# Designing a small helical binder for a VapC toxin

A surface that mixes hydrocarbon with charge poses a double problem. A binder must cover the nonpolar side chains closely, yet leave each neighbouring polar group with either a partner or access to water. The site considered here was such a surface, largely helical, on a VapC family toxin from a type II toxin-antitoxin system of Conexibacter.

The target sequence was: MVVDSSALLAIVSDEPEARQFSGALLRATDPLLSNVAFVECAQALVDRFGAVGATQLDHLVHALGLRRVPVDDALASAAADCCRSFGSGPAPAWLDAGGWISCALAHTLDRPLLFKGGDFLRTDVAVAC

The starting design, an 84-residue minibinder, was: MSKKEKYYKKLKKYIKKNKDFLKKKVEEAMKSPEGRKEFYELLKKIAKELGIEEDLIFTKLRNYEDSPASQIALKIIFNYIEEV

Co-folded model of the target and the binder:
């Protein structure tokens, strides 16, 4: 399972999906978080709580068993390919770079994505929840 | 069945039998450092009683500081108890 920042932020915000996402995170075997998704989480926590919001984020990510994945040239190229395939045309997916990297990581590893947001459904990503 | 899946099956049975008690303990953990310490000691006891390795489940989510990260960890635990 690959985890996008949108799923973690849904838990932080107590959104309706928070229960389902929490259960999926705890049951997952080797859940993956891209380093861009990690930065997105840090930014959102700083925006909400100030600088202290990000202080223990790495500890939380480790405690959840989330394995951080660097964005190497292969993953960046795969994300660019996802954007080319799904980011234009009559029904484009409106994702940011973190969303494209999350999709590309899930696609490359043939793993489902845990996310929130309808734009991910405009890609070919397998849904975790 | 993986080792993790086997442990979660045992934990689900325990949570179902003790749901209201566990929810109350997580709520107390959210309110004070002493409630948090009590809850994490309880998780350690549960893991030992069920033969679950300490590293796999609620014991990994232990956070001893009064921080946003500790509250998020407790929200995740609470939500899982609710789901079960």
């Amino acid at each position: 399972m690959v985890v996008d920042s949108s799923a973690l932020l849904a838990i932080v915000s107590d959104e309706p999906e928070a229960r389902q996402f929490s259960g999926a995170l705890l049951r997952a075997t080797d859940p993956l978080l891209s380093n861009v998704a990690f930065v997105e989480c840090a930014q959102a926590l700083v925006d909400r709580f100030g600088a202290v919001g990000a202080t223990q984020l790495d500890h939380l990510v480790h405690a959840l068993g989330l394995r951080r994945v660097p964005v190497d040239d292969a993953l960046a190229s795969a994300a660019a390919d996802c954007c080319r395939s799904f980011g234009s045309g009559p029904a484009p997916a409106w994702l940011d770079a973190g969303g494209w990297i999350s999709c590309a990581l899930a696609h490359t590893l043939d793993r489902p994505l845990l996310f929130k947001g309808g734009d991910f459904l405009r890609t070919d990503v397998a849904v975790a929840c | 069945m993986s080792k993790k899946e086997k442990y979660y099956k045992k934990l689900k049975k325990y949570i179902k039998k003790n749901k209201d008690f566990l929810k109350k303990k997580v709520e107390e953990a959210m309110k004070s450092p002493e409630g948090r310490k009590e809850f994490y000691e309880l998780l350690k006891k549960i893991a030992k009683e069920l033969g679950i390795e300490e590293d796999l489940i609620f014991t990994k989510l232990r956070n001893y500081e009064d921080s946003p990260a500790s509250q998020i960890a407790l929200k995740i635990i609470f939500n899982y108890i609710e789901e079960v």

This binder met the target through its first helix, its third helix and the loop preceding the third. Each variant was made from the best design then available, called the parent, and compared with it. Every structure and binding outcome described here was predicted by computation, not measured.

## 1. Y80L/E82D

In the binder's third helix, Tyr80 lay against target Leu26, and Glu82 formed a salt bridge with target Arg19. The Y80L/E82D variant was predicted to underperform the parent by a wide margin.

No reliable binding arrangement emerged. Leucine lacks the broad face of a ring, and aspartate holds its charge one carbon closer to the backbone, so either replacement may have fallen short of its partner.

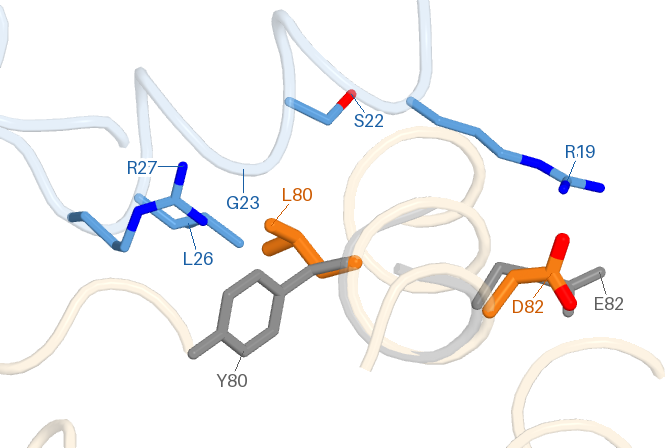
Y80L/E82D laid onto the parent's pose near target Arg19, Leu26 and Arg27, with old side chains gray, new ones orange and target residues blue. Dashes in these pictures mark polar contacts in a single prediction; the text counts only contacts that most of the models share.

## 2. Y8N/E83K

Tyr8, in the binder's first helix, touched target Leu26 and hydrogen-bonded to its backbone, while binder Glu83 paired with target Arg27. Relative to the parent, predicted binding deteriorated sharply.

The complex could not be modelled with confidence. Asparagine offers a leucine little nonpolar surface, and lysine put a positive charge where an acid had met an arginine. Both were plausible causes.

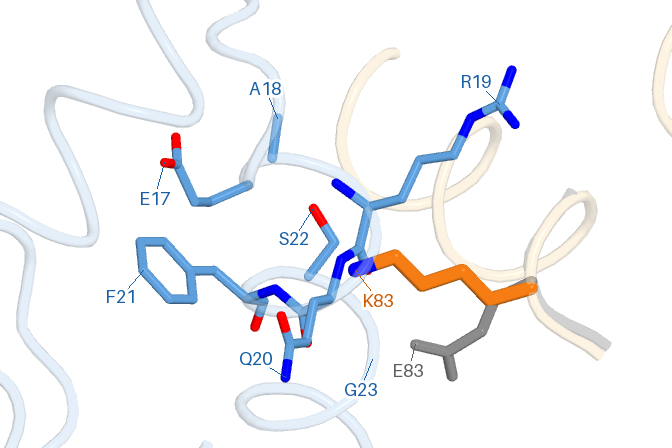
E83K laid onto the parent's pose, beside target residues Glu17 to Gly23.

## 3. L61S/E83D

Binder Leu61, in the loop, rested on target Ala63 and Leu64, and Glu83 supplied the salt bridge to target Arg27. With both replacements present, the binder's hold was expected to loosen greatly.

The variant's placement was uncertain. Small, polar serine probably left the nonpolar patch uncovered, although the shorter acid at position 83 may also have contributed.

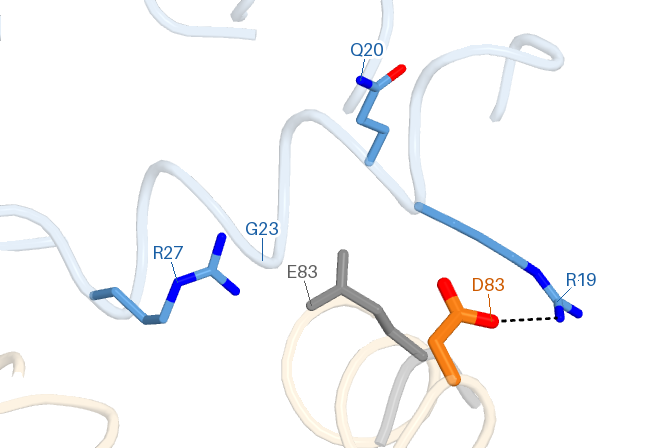
E83D with target Arg19, Gln20, Gly23 and Arg27.

## 4. E65V/F78Y

Glu65 of the binder loop leaned on target Gln56, whereas Phe78 in the third helix had no consistent target contact. Compared with the parent, the variant's computed binding was judged far worse.

No dependable pose was found. Branched valine might have constrained the loop, or the added hydroxyl at position 78 might have disturbed the binder's own packing.

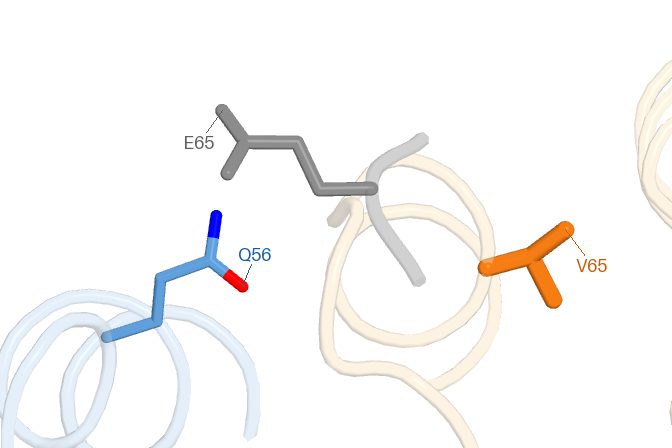
E65V laid onto the parent's pose, next to target Gln56.

## 5. K4G/E82Q

Lys4, in the binder's first helix, hydrogen-bonded to the backbone of target Ala28, and binder Glu82 paired with target Arg19. When K4G/E82Q was introduced, predicted binding declined steeply.

The new contacts could not be assigned reliably. Glycine has no side chain to donate a hydrogen bond and tends to destabilize helices. Glutamine keeps the reach of glutamate but lacks the charge for a salt bridge, so two polar links may have been compromised together.

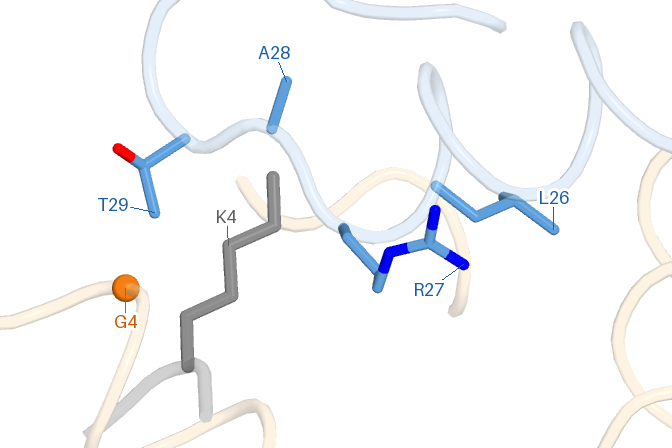
K4G beside target Leu26, Arg27, Ala28 and Thr29.

## 6. N63E/Y80F

Asn63 of the binder loop hydrogen-bonded to target Gln56, and binder Tyr80 covered target Leu26. What followed from replacing both was severe impairment of modelled binding.

The binder found no well-defined position. Phenylalanine preserves the ring, so the longer, charged side chain at position 63 was the likelier cause, though the pair did not separate the two effects.

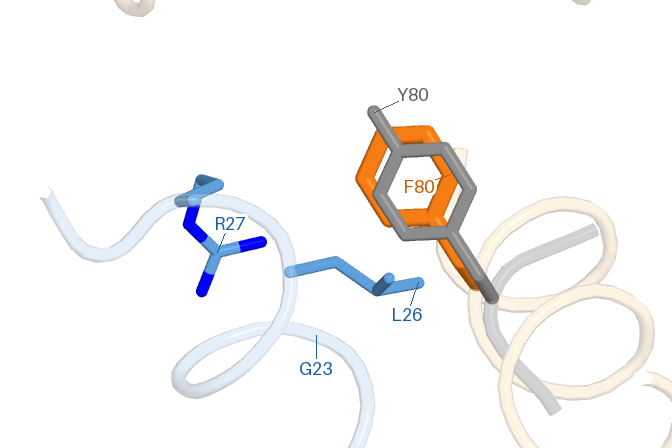
Y80F with target Gly23, Leu26 and Arg27.

## 7. P33K/K60R

Pro33, in the binder's second helix, made no sustained target contact, and Lys60 in the loop only grazed target Ala63. The P33K/K60R variant was predicted to outperform the parent, and it became the new parent.

Arg60 lay against target Ala63 and hydrogen-bonded to the backbone of target His62. Arginine's flat guanidinium group offers several hydrogen-bond donors, which probably suited the exposed carbonyls near the end of this target helix. Lys33 remained off the interface, but an effect on the binder's fold could not be excluded.

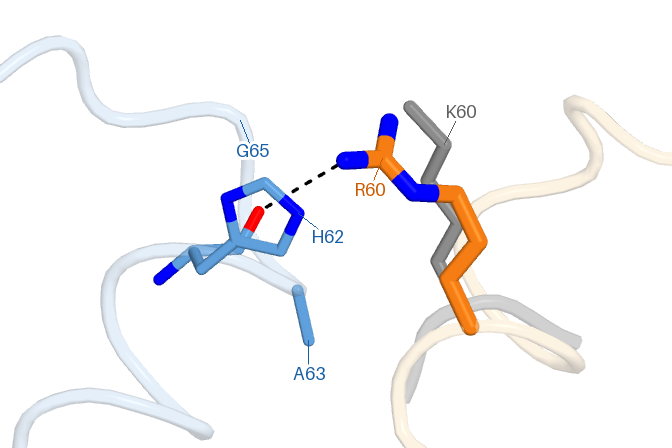
K60R with target His62, Ala63 and Gly65.

## 8. K12E/Y80F

Lys12, in the binder's first helix, had no regular partner on the target, while binder Tyr80 contacted target Leu26. Relative to the parent, predicted binding improved greatly, and both replacements were carried forward.

Glu12 formed a salt bridge with target Arg27, and Phe80 lay against both Leu26 and Arg27. Elsewhere, binder Lys4 and Arg60 gained hydrogen bonds to the backbones of target Leu26 and Ala63, respectively. Binder Lys75 reached target Ile11, while binder Ile57 left Leu26.

The likely explanation was that Arg27 now had an acid for its charged tip and a nonpolar ring alongside it, although neither replacement was tested alone. The result also strengthened the suspicion that N63E had been the liability in variant 6.

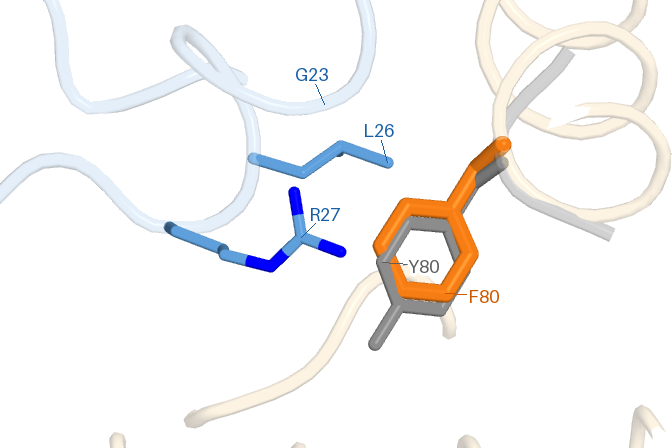
Y80F beside target Gly23, Leu26 and Arg27.

## 9. M1P/Y8M

The binder's terminal Met1 had no stable target contact, and its Tyr8 now rested on target Leu26 and Arg27. With M1P/Y8M present, the binder's hold was expected to loosen.

Pro1 also stayed clear, and Met8 only brushed the two target residues. Binder Pro68 and Ala69 gained contacts with target Gln56, but binder Asn63 lost its hydrogen bond there, and Lys4 and Arg60 each lost a contact. A flexible chain was probably a poor substitute for the broad ring, as the result with asparagine had also suggested.

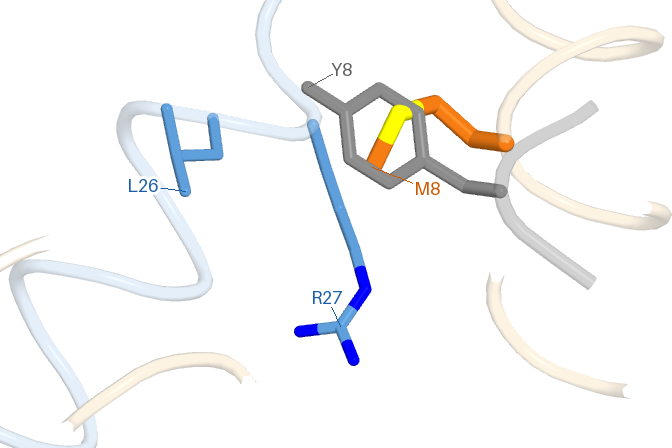
Y8M with target Leu26 and Arg27.

## 10. N63V/I72V

Binder Asn63 hydrogen-bonded to target Gln56, and Ile72 in the third helix sat among target Val12, Leu45 and Leu60. The variant's computed binding was judged much worse than the parent's.

Val63 made no lasting contact, and Val72, one carbon smaller than isoleucine, no longer reached Leu45. Binder Ile57 picked up nonpolar contacts, but Lys4, Arg60 and Glu65 each gave one up. An underfilled pocket and a missing hydrogen bond could each have contributed.

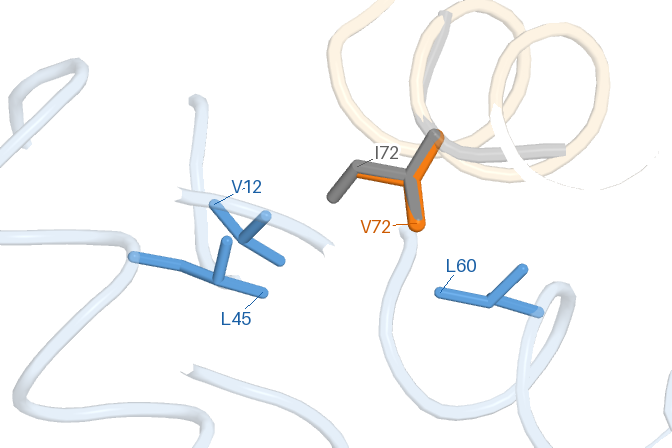
I72V with target Val12, Leu45 and Leu60.

## 11. I57V/K75R

Ile57 of the binder loop had no steady partner on the target. Lys75, in the third helix, touched target Ile11, hydrogen-bonded to the backbone of Val12 and formed a salt bridge with Asp14. When both were replaced, predicted binding declined markedly.

Val57 stayed off the target. Arg75 kept the salt bridge but lost the other two interactions, and the loop's contacts with target Gln56 were rearranged. The site may have fitted lysine's compact tip better than arginine's wider one, though a cost from Val57 remained possible.

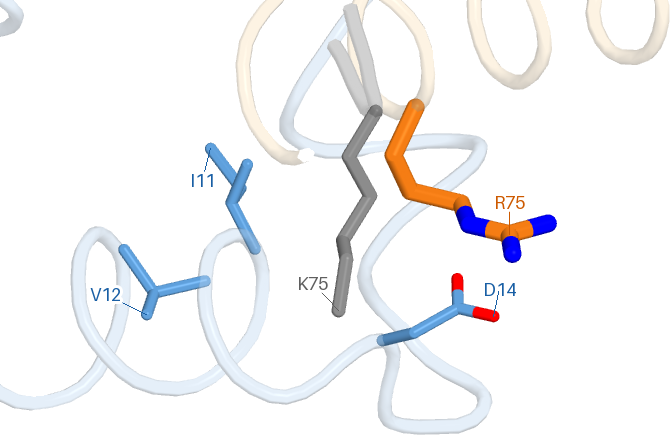
K75R with target Ile11, Val12 and Asp14.

## 12. M30L/I57V

Neither Met30, in the binder's first helix, nor Ile57 in its loop consistently touched the target. These conservative replacements brought a large impairment of modelled binding.

Leu30 made no target contact, and Val57 now met target Leu26 and Leu64. The contacts did not explain the loss. Altered packing within the binder was one possibility, and the recurrence of I57V cautioned against blaming Arg75 alone for the previous result.

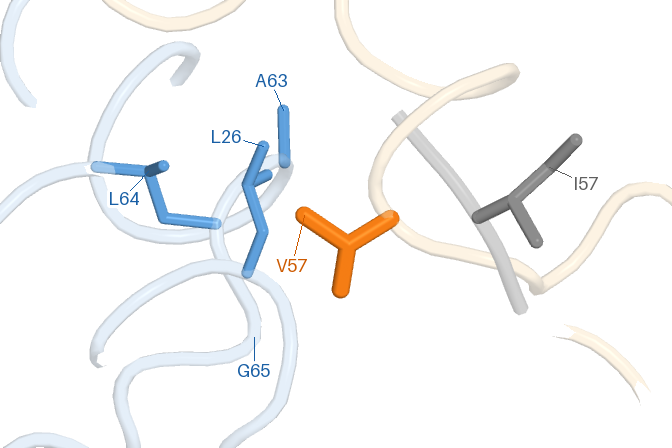
I57V near target Leu26, Ala63, Leu64 and Gly65, with the parent laid onto the variant's pose.

## 13. R62S/E82F

Arg62 of the binder loop skimmed target His59, and binder Glu82 paired with target Arg19. The R62S/E82F variant was predicted to fall far below the parent in binding.

Ser62 did not engage the target. Phe82 lay against Arg19 but could not form a salt bridge, and binder Phe58 and Leu61 lost their nonpolar contacts. Both the missing charge and an unsettled loop were credible causes.

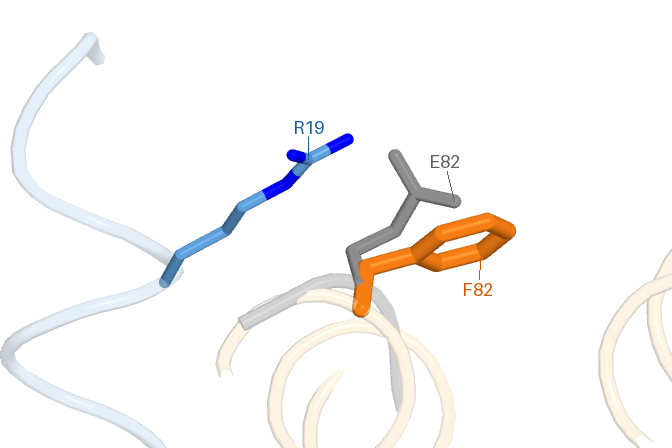
E82F with target Arg19.

## 14. K4R/I76D

Binder Lys4 touched target Arg27 and hydrogen-bonded to the backbones of Leu26 and Ala28. Ile76, in the third helix, nestled among target Ile11, Ser22, Leu26 and Leu64. Relative to the parent, predicted binding deteriorated severely.

No trustworthy complex was obtained. Burying aspartate among hydrocarbon side chains would strip its charge of water without supplying a counterion. This was the more probable cause, although Arg4 was not tested separately.

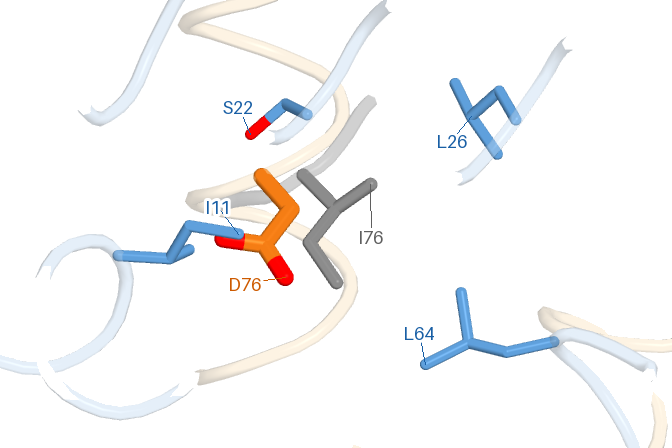
I76D laid onto the parent's pose, among target Ile11, Ser22, Leu26 and Leu64.

## 15. F80K/E83W

Binder Phe80 covered target Leu26 and Arg27, while Glu83 by now had only glancing contact with target Arg19 and Gln20. With F80K/E83W present, the binder's hold was expected to slacken greatly.

The docking arrangement was unresolved. Lysine removed the ring and would have brought a positive charge close to Arg27, and bulky tryptophan may have added crowding.

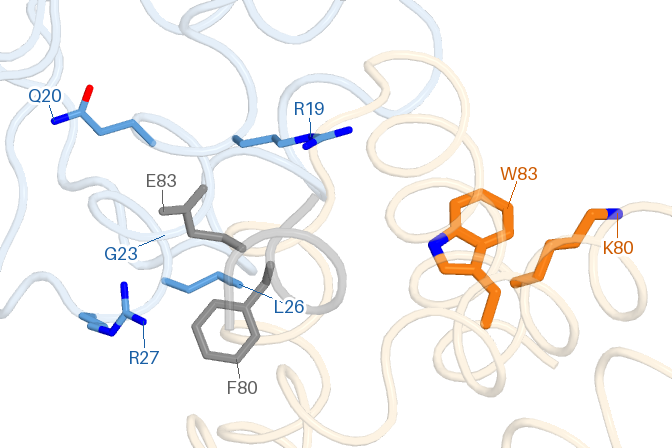
F80K/E83W laid onto the parent's pose, near target Arg19, Gln20, Gly23, Leu26 and Arg27.

## 16. E65M/E82I

Binder Glu65 rested against target Gln56, and binder Glu82 formed its salt bridge with target Arg19. The variant's computed binding was judged far worse than the parent's.

Met65 lost contact with the target, and Ile82 touched Arg19 without pairing with its charge. The binder shifted, bringing its Tyr64 onto target Ala63 while its Lys4 and Phe58 lost their contacts with target Leu26. Nonpolar surface apparently did not compensate for removing the two acids.

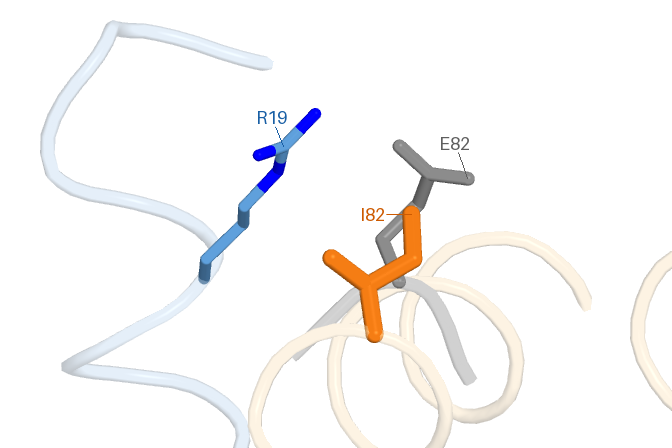
E65M/E82I at binder position 82, showing E82I with target Arg19.

## What the target asks of a binder

The best design was variant 8, which carried K12E/P33K/K60R/Y80F. It was predicted to bind far better than the starting design, with a confidently modelled interface.

Its sequence was: MSKKEKYYKKLEKYIKKNKDFLKKKVEEAMKSKEGRKEFYELLKKIAKELGIEEDLIFTRLRNYEDSPASQIALKIIFNFIEEV

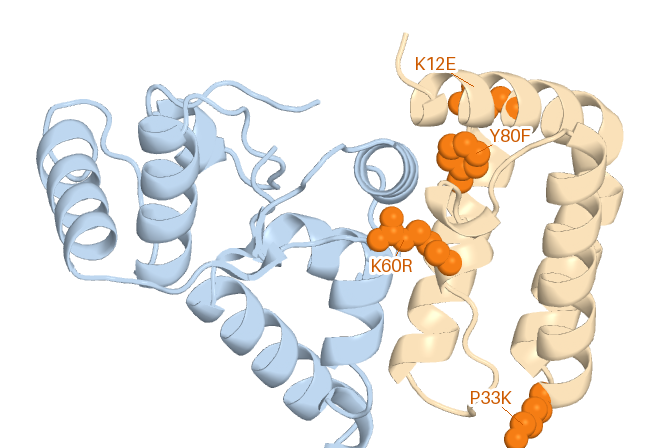
The whole final complex, with the target pale blue, the binder pale orange and side chains that differ from the start shown as orange spheres.

Because replacements came in pairs, preferences at single positions remained inferences. The predictions favored a well-filled nonpolar centre, with binder Ile72 against target Val12, Leu45 and Leu60, binder Ile76 against target Ile11, Leu26 and Leu64, and binder Leu61 over target Ala63 and Leu64. Aromatic rings at binder positions 8 and 80 suited target Leu26 and Arg27.

Around this centre, they favored polar groups of matching charge and reach. Binder Glu12 and Glu82 paired with target Arg27 and Arg19, and binder Lys75 with target Asp14. Binder Lys4 and Arg60 donated hydrogen bonds to the target backbone, while binder Asn63, Glu65 and Ser67 met target Gln56.

The predictions argued against shrinking or charging the nonpolar residues, giving up either ring, and shortening or neutralizing Glu82. They also counselled caution with mild replacements at positions such as binder 30 and 57, where a lack of target contact did not make a change harmless.